# Sixteen Edits at a Spore Coat Protein Interface

The target is a spore coat protein from an unclassified Paenibacillus, and the binder is a 94-residue minibinder.

Target sequence: MIQSGEIEGVRLINLTVHNDNRGWLCELVREDDDFYQRFGQLYVVNNYQANVVRAFHMHKEQDEIFIVTSGAIQFILVDEREDCRTFKTMKRVVMDGNRPQALTVPRGVQHGSMALVDGAQITALTTQPYRAGHPDEVRVPSDHYGDIWGLGGW

Starting binder sequence: GSEIQKKVSALARALIKAGPKDAAKILKEFIERLEKILDEEGGKLSHHLAEDLESVLRLMRILEPRFKKGDDDEKKTILQQIKFGARQYLEYVR

The two are predicted to dock like this:
């Protein structure tokens, strides 16, 4: 049975933003940040429309950091690590570009996202690059945990 | 909980039952009172509870204008998302 709560190793971190009358600068990840492990790959996912769902996927050998600096995204995480205290815990997090945050997602945690506005972007930093032919990825359908995105009919 | 928290829980329960015509007014009040909880009682909340409630607040603030602007089909979808957010609130405050 899945219950809501905190997931071991999942952190939500407020990023440093420097603001002035021209705009802002947001520090995303520094090599000395305590949540940074190593560089594998840095990429951006753009969602053209609100309600686009990308779920669910999990990695066995890599960890991820997700950052939102433009638009807004709802993340849903489910801990599938059978030996973890937080096994089968679900966490929902809404992140937006007006208060940028980093979300850490350890290996063994299923994750998915839904765009809350048109053009919402996710910046991702992983600990391993994508390797075609041998991808480190376990996928389940977006409805694997039921209608949890709120996109079904009445 | 506090008087404000009891009121917000009542609004969350009303949102779960709301139809498209009633939801916007209830949602506006839910947002306003949840903002008050975080502003006035935020220091008394555990770090994780405050994070969870801020996430619900962000969600509802984003959904409200989309709900108001949406056509009938979009309003139905957004209303389901509002209801999920209201259930999240109730689960977090137990």
């Amino acid at each position: 049975m899945i219950q809501s709560g905190e997931i071991e190793g999942v952190r939500l971190i407020n990023l440093t933003v420097h603001n002035d009358n021209r705009g802002w600068l947001c520090e995303l990840v520094r090599e000395d940040d305590d949540f940074y492990q190593r560089f594998g790959q840095l990429y951006v996912v753009n969602n053209y429309q609100a309600n686009v769902v990308r779920a669910f996927h999990m990695h066995k050998e890599q960890d991820e950091i997700f950052i939102v600096t433009s638009g807004a995204i709802q993340f849903i995480l489910v801990d599938e690590r059978e030996d973890c205290r937080t096994f089968k815990t679900m966490k929902r997090v809404v992140m937006d570009g007006n208060r940028p945050q980093a979300l850490t997602v350890p290996r063994g945690v299923q994750h998915g996202s839904m765009a809350l506005v048109d053009g919402a972007q996710i910046t991702a930093l992983t600990t391993q690059p994508y390797r075609a032919g041998h991808p480190d990825e376990v996928r389940v359908p977006s409805d694997h945990y039921g209608d949890i995105w709120g996109l079904g009919g009445w | 909980g506090s008087e404000i928290q009891k009121k917000v829980s009542a609004l969350a329960r009303a949102l779960i039952k709301a139809g498209p015509k009633d939801a916007a007014k209830i949602l506006k009040e839910f947002i306003e009172r949840l903002e008050k909880i975080l502003d006035e009682e935020g220091g008394k909340l555990s770090h994780h509870l405050a994070e969870d409630l801020e996430s619900v607040l962000r969600l509802m603030r984003i959904l409200e204008p989309r709900f108001k602007k949406g056509d009938d089909d979009e309003k139905k979808t957004i209303l389901q998302q509002i209801k999920f957010g209201a259930r999240q609130y109730l689960e977090y405050v137990r």

Every structure and outcome below is computed, and none has been tested in an experiment.

## E91->L with Y92->W

Two neighbors on the binder's helix 4 change: E91 becomes leucine and Y92 becomes tryptophan. Does binding gain from the extra hydrophobic surface?

The variant is expected to be a weaker binder. E91 hydrogen-bonds to the target's S4, while L91 only grazes it. W92 does rest on target R92, which Y92 scarcely met. Losing a polar partner for S4 may outweigh that gain, though the two edits are not separated.

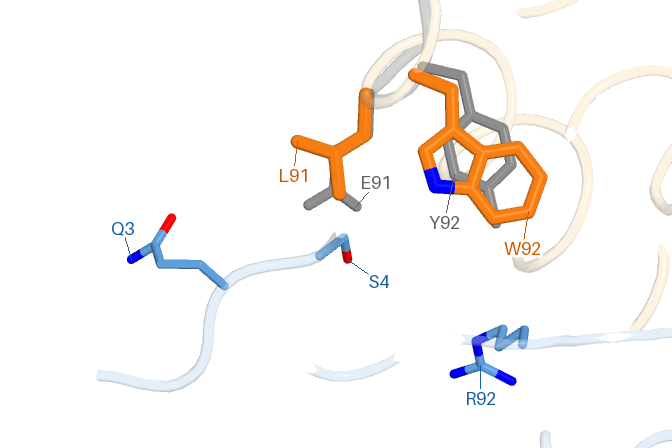
Close-up of Y92->W and E91->L, with the old side chain in gray, the new one in orange and target residues Q3, S4 and R92 in blue. Throughout, dashed lines are the polar contacts of just the one model drawn; some don't hold up in repeat predictions, and the text doesn't count them.

## R58->Y with T77->S

On helix 3, R58 reaches V94, D96, R99 and Q101 of the target. On helix 4, T77 lies at the interface's edge. What happens when they become tyrosine and serine?

Binding is predicted to be strongly impaired. R58 forms a salt bridge with D96 and hydrogen bonds to Q101 and the backbone of V94 and R99; Y58 only packs against D96 and R99. S77 gains a hydrogen bond to the backbone of G150, evidently not enough to compensate. Tyrosine's lack of positive charge is a likely part of the problem.

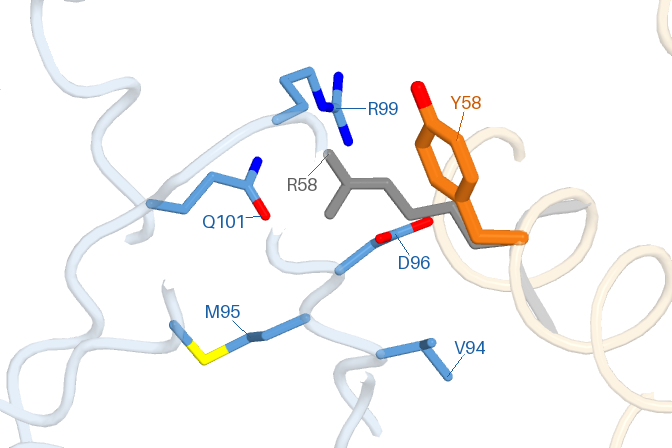
Close-up of R58->Y, with target residues V94, M95, D96, R99 and Q101.

## P20->D with R66->G

P20 sits in a binder loop away from the target, and R66 on helix 3 hydrogen-bonds to N51 and to the backbone of L116. Can the binder spare them, with aspartate at 20 and glycine at 66?

This variant is expected to be a much weaker binder. Residue 20 has no lasting contact before or after, whereas G66 loses both of the arginine's links. Glycine has no side chain to replace them, which probably matters, although a folding effect from P20->D can't be excluded.

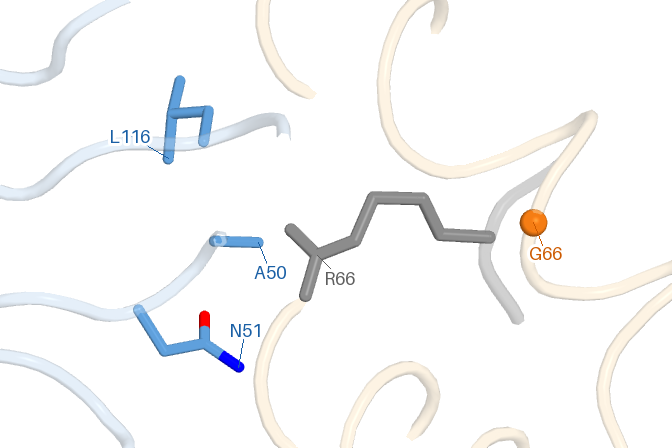
Close-up of R66->G, with target residues A50, N51 and L116.

## E54->Y with R58->L

Both edits fall on helix 3. E54 pairs with target R99, and R58 holds its polar network around D96. Can tyrosine and leucine do the work by packing instead?

The variant is predicted to impair binding. Y54 lies against R99 and L58 against V94 and D96, but both salt bridges are gone, and nearby I62 loses its hold on A72. Leucine cannot satisfy the charge on D96, a plausible reason for the loss.

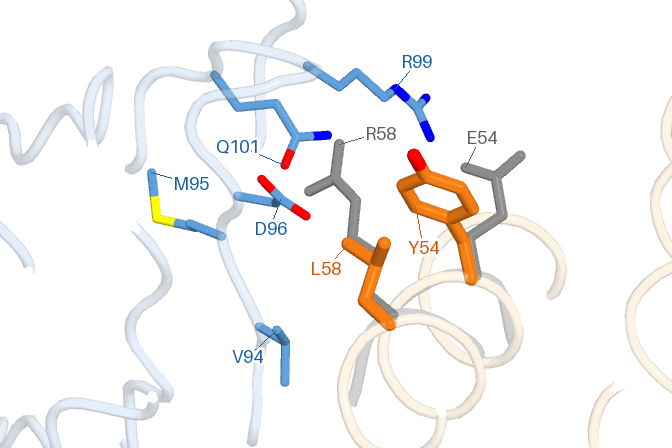
Close-up of R58->L and E54->Y, with target residues V94, M95, D96, R99 and Q101.

## Q81->K with Y92->F

Q81, on helix 4, hydrogen-bonds to N51 and packs against G150. Y92, further along, lies near R92. Would a lysine at 81 and a phenylalanine at 92 serve as well?

Binding is expected to be far weaker. The model no longer settles on a dependable placement for the binder, so there are no new contacts to interpret. One possibility is that lysine's charge is poorly accommodated beside M114 and L151.

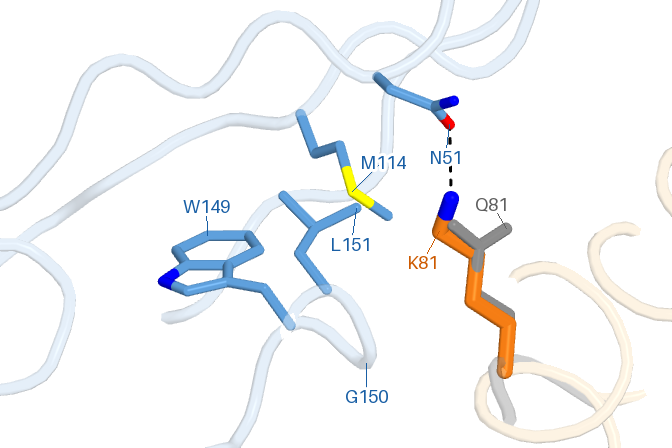
Close-up of Q81->K, with target residues N51, M114, W149, G150 and L151.

## L59->I with Q80->G

L59 on helix 3 packs against V94 and L116, and Q80 on helix 4 lightly meets G150. Isoleucine is as greasy as leucine, and glycine removes a minor contact. Is this a gentle change?

It is not predicted to be: the variant is a much weaker binder in the computation, and again its docking is unreliable. Isoleucine's different branching may fit this spot badly, but glycine can also loosen a helix, and the pair leaves the cause open.

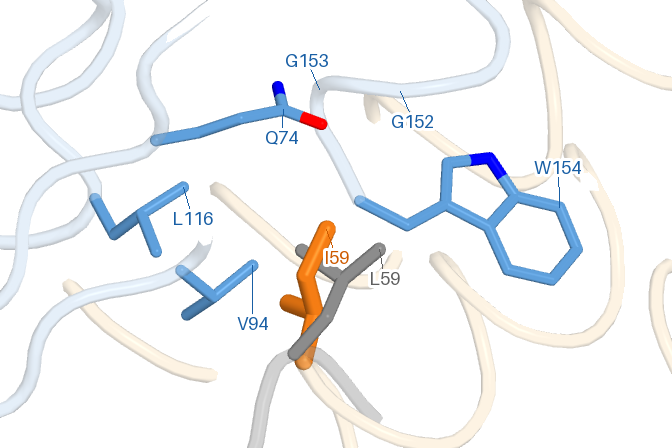
Close-up of L59->I, with target residues Q74, V94, L116, G152, G153 and W154.

## E51->R with K76->R

E51 on helix 3 sits near target E6, a like-charge neighbor. K76 on helix 4 has no steady partner. Does arginine at both positions ease the repulsion?

The variant is predicted to impair binding severely. R51 turns to pack against L12, and R76 stays without a partner. Removing the E51–E6 clash looks favorable on paper, and the contacts don't explain why the result is so poor.

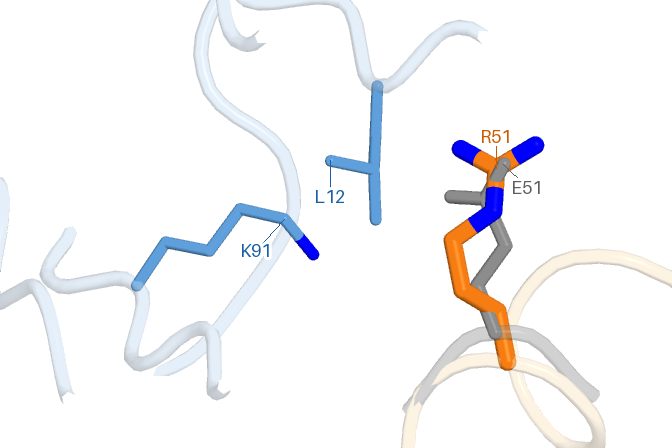
Close-up of E51->R, with target residues L12 and K91.

## Q81->I with F84->A

Two helix 4 residues change character: Q81, bonded to N51, becomes isoleucine, and F84, packed on I148 and G150, shrinks to alanine. Does trading a polar contact and a large ring pay off?

It does, on prediction: this variant is expected to be a stronger binder, and it becomes the running best. I81 packs against M114 and L151, while A84 only skims the 147–150 loop. Elsewhere Q88 gains contact with M90 and R92, and Y92 with S4, though E91 loses its bond to S4. A greasy side chain probably suits M114 and L151 better than glutamine, but the two edits share the credit.

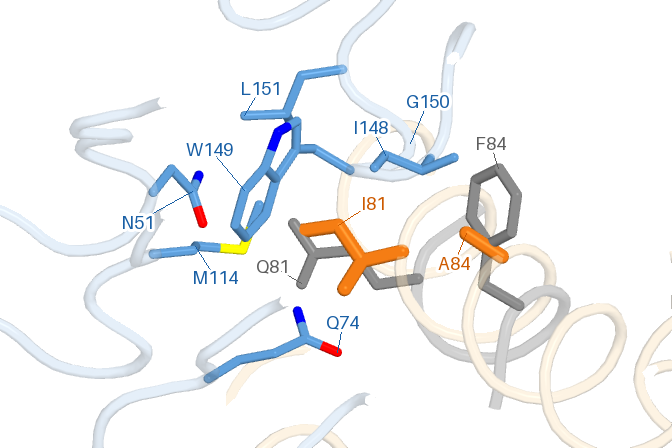
Close-up of Q81->I and F84->A, with target residues N51, Q74, M114, I148, W149, G150 and L151.

## L59->F with A84->G

With I81 and A84 now in place, what if L59 grows to phenylalanine and A84 loses its last side-chain carbon?

Binding is predicted to be far weaker. F59 keeps V94 and L116 and adds Q74, so contacts at 59 actually increase. G84 touches nothing steadily, and Q88 lets go of M90. Glycine's flexibility within helix 4 may be to blame, but the larger ring could be too.

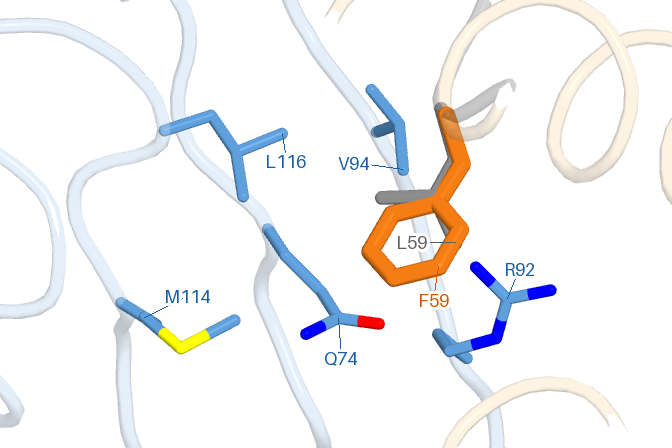
Close-up of L59->F, with target residues Q74, R92, V94, M114 and L116.

## R58->A with Q80->K

R58 again faces D96, V94 and Q101, and Q80 packs on G150. Here 58 is cut back to alanine and 80 becomes lysine. How much is lost?

Almost nothing, by prediction: the variant is expected to bind about as well, and the running best stays. A58 keeps only V94, and K80 just brushes G150 and G152, while Y92 picks up M90. So R58's polar contacts may be worth less than they appear, unless Q80->K offsets their loss.

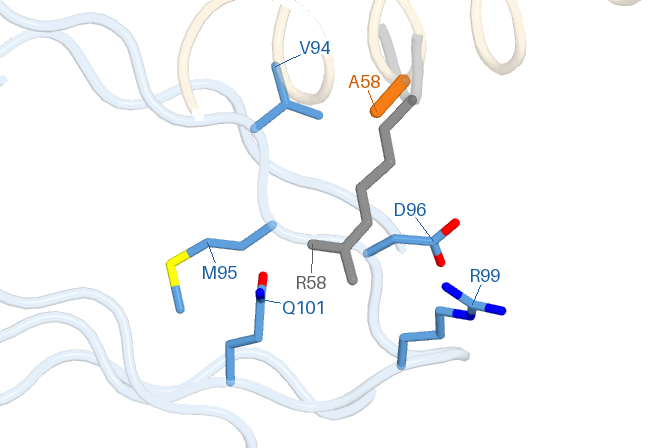
Close-up of R58->A, with target residues V94, M95, D96, R99 and Q101.

## S55->W with I81->T

S55 on helix 3 is small, packing on V93 and hydrogen-bonding to the backbone of V94. I81 fills the space by M114 and L151. Can tryptophan and threonine take over?

The variant is expected to be a much weaker binder, and the whole binder docks differently. W55 spreads over G71, A72, D96, N98 and V117, and T81 meets V94 instead. Tryptophan's bulk is likely too great for a spot that held serine, though T81 may contribute.

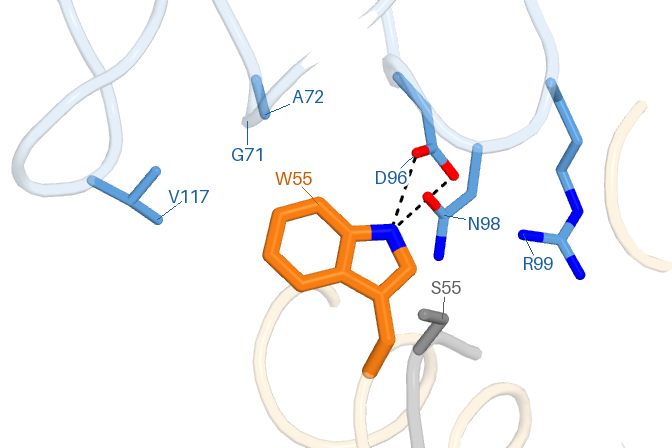
Close-up of S55->W, the old binder laid onto the new pose, with target residues G71, A72, D96, N98, R99 and V117.

## L59->V with Q80->F

Now L59 is trimmed to valine, and Q80 becomes a phenylalanine that could reach the target's 148–150 loop. Does the new ring repay the shorter side chain?

The prediction says no: binding is impaired. F80 does pack on I148, W149 and G150, but V59 drops L116, I62 drops it too, and I81 releases L151. Valine is smaller than leucine, which may leave the L116 side underfilled.

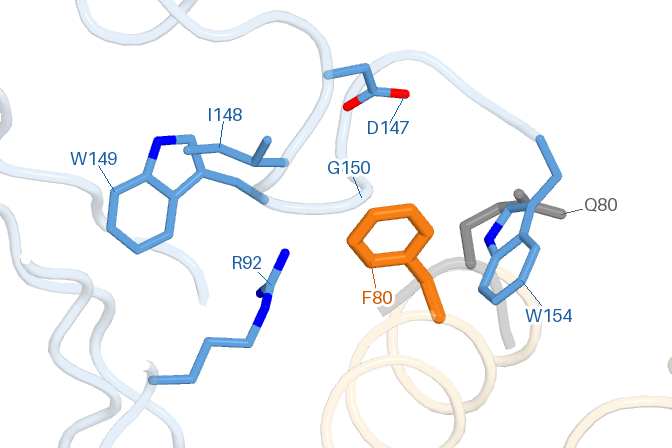
Close-up of Q80->F, with target residues R92, D147, I148, W149, G150 and W154.

## I81->N with A84->F

What if helix 4 goes back toward its original character, with a polar asparagine at 81 and phenylalanine at 84?

This variant is predicted to impair binding greatly, and the model finds no trustworthy placement, leaving no contacts to compare. Asparagine's polarity is a poor match for M114 and L151, which may be part of it; the returning ring at 84 is a second suspect.

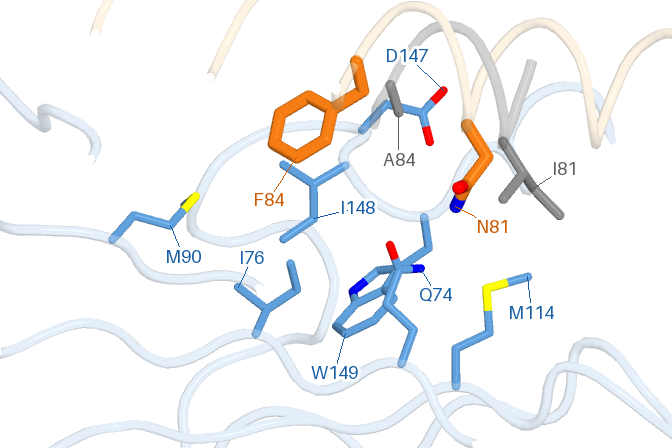
Close-up of I81->N and A84->F, with target residues Q74, I76, M90, M114, D147, I148 and W149.

## R58->N with L59->I

Adjacent helix 3 residues change: R58 becomes a shorter, uncharged asparagine, and L59 becomes isoleucine. Is the region still held?

The variant is expected to be a far weaker binder, in a different pose. N58 keeps a hydrogen bond to D96, and I59 packs on V94 and D96 but no longer on L116. Since alanine at 58 was tolerated in another pairing, isoleucine at 59 is the likelier culprit, though this is not proven.

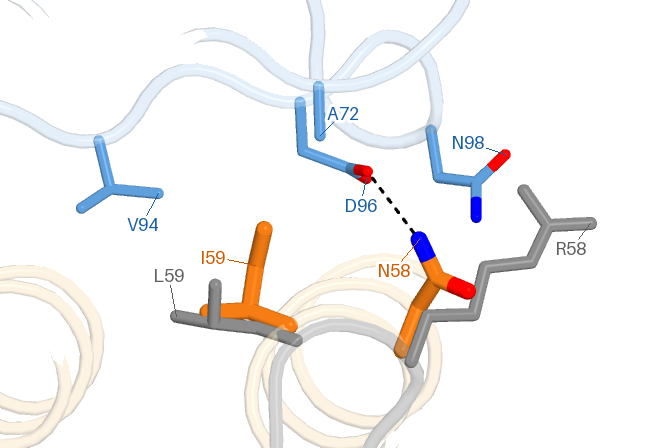
Close-up of R58->N and L59->I, the old binder laid onto the new pose, with target residues A72, V94, D96 and N98.

## R58->D with I81->V

Position 58 now reverses its charge to aspartate, while I81 loses one carbon as valine. Which matters to the target?

Together they are predicted to impair binding severely, and the pose shifts. D58 finds a salt bridge with R99 but gives up D96 and Q101; V81 only grazes M114 and L151. A negative charge near D96 is probably unwelcome, and the smaller V81 may add to the loss.

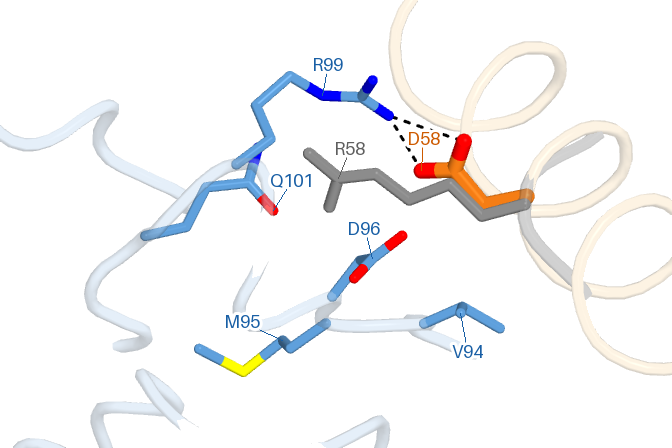
Close-up of R58->D, with target residues V94, M95, D96, R99 and Q101.

## H48->W with Q88->H

H48, on helix 3, hydrogen-bonds to E6. Q88, on helix 4, packs on M90 and R92 and hydrogen-bonds to R92. They become tryptophan and histidine. Is the exchange worthwhile?

The variant is expected to be a much stronger binder and becomes the running best. W48 covers S4, G5 and E6; H88 still packs on M90 and R92 and gains a hydrogen bond to S4. D52 moves its salt bridge from K91 to R92. The broad aromatic surface at 48 may help, but the gain belongs to the pair.

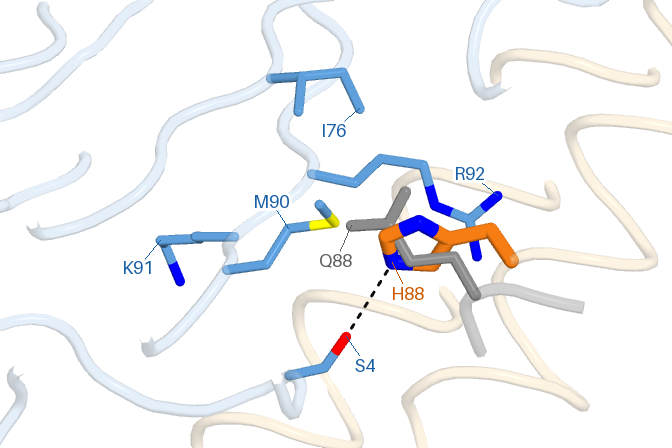
Close-up of Q88->H, with target residues S4, I76, M90, K91 and R92.

## The final design

The overall best is this last variant, which carries H48->W, Q81->I, F84->A and Q88->H and is predicted to bind far better than the start.

Final binder sequence: GSEIQKKVSALARALIKAGPKDAAKILKEFIERLEKILDEEGGKLSHWLAEDLESVLRLMRILEPRFKKGDDDEKKTILQIIKAGARHYLEYVR

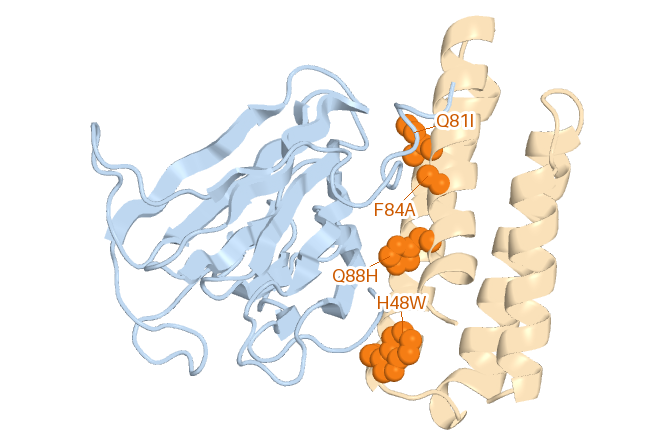
The whole final complex, with the target in pale blue, the binder in pale orange and the side chains that differ from the start as orange spheres.

## What this target wants from a binder

The modelled interface rests on helices 3 and 4. Nearly all edits came in pairs, so these lessons are leanings.

At 59, the predictions favor leucine against V94, Q74 and L116: isoleucine, valine and phenylalanine all appear in weaker variants. At 81, they favor isoleucine beside M114 and L151, with lysine, threonine, asparagine and valine all in losing pairs. Alanine suits 84, where glycine and phenylalanine did not help the running best.

At the S4–E6 edge, they favor tryptophan at 48 with histidine at 88. Keeping tyrosine at 92 and a small serine at 55 also looks prudent, as does arginine at 66 for N51 and L116.

Arginine at 58 matches D96, yet alanine held level in one pairing, so its value is uncertain; aspartate there is best avoided. So are glycines in the interface helices, and adding a contact in one place at the cost of the packing around L116 and L151.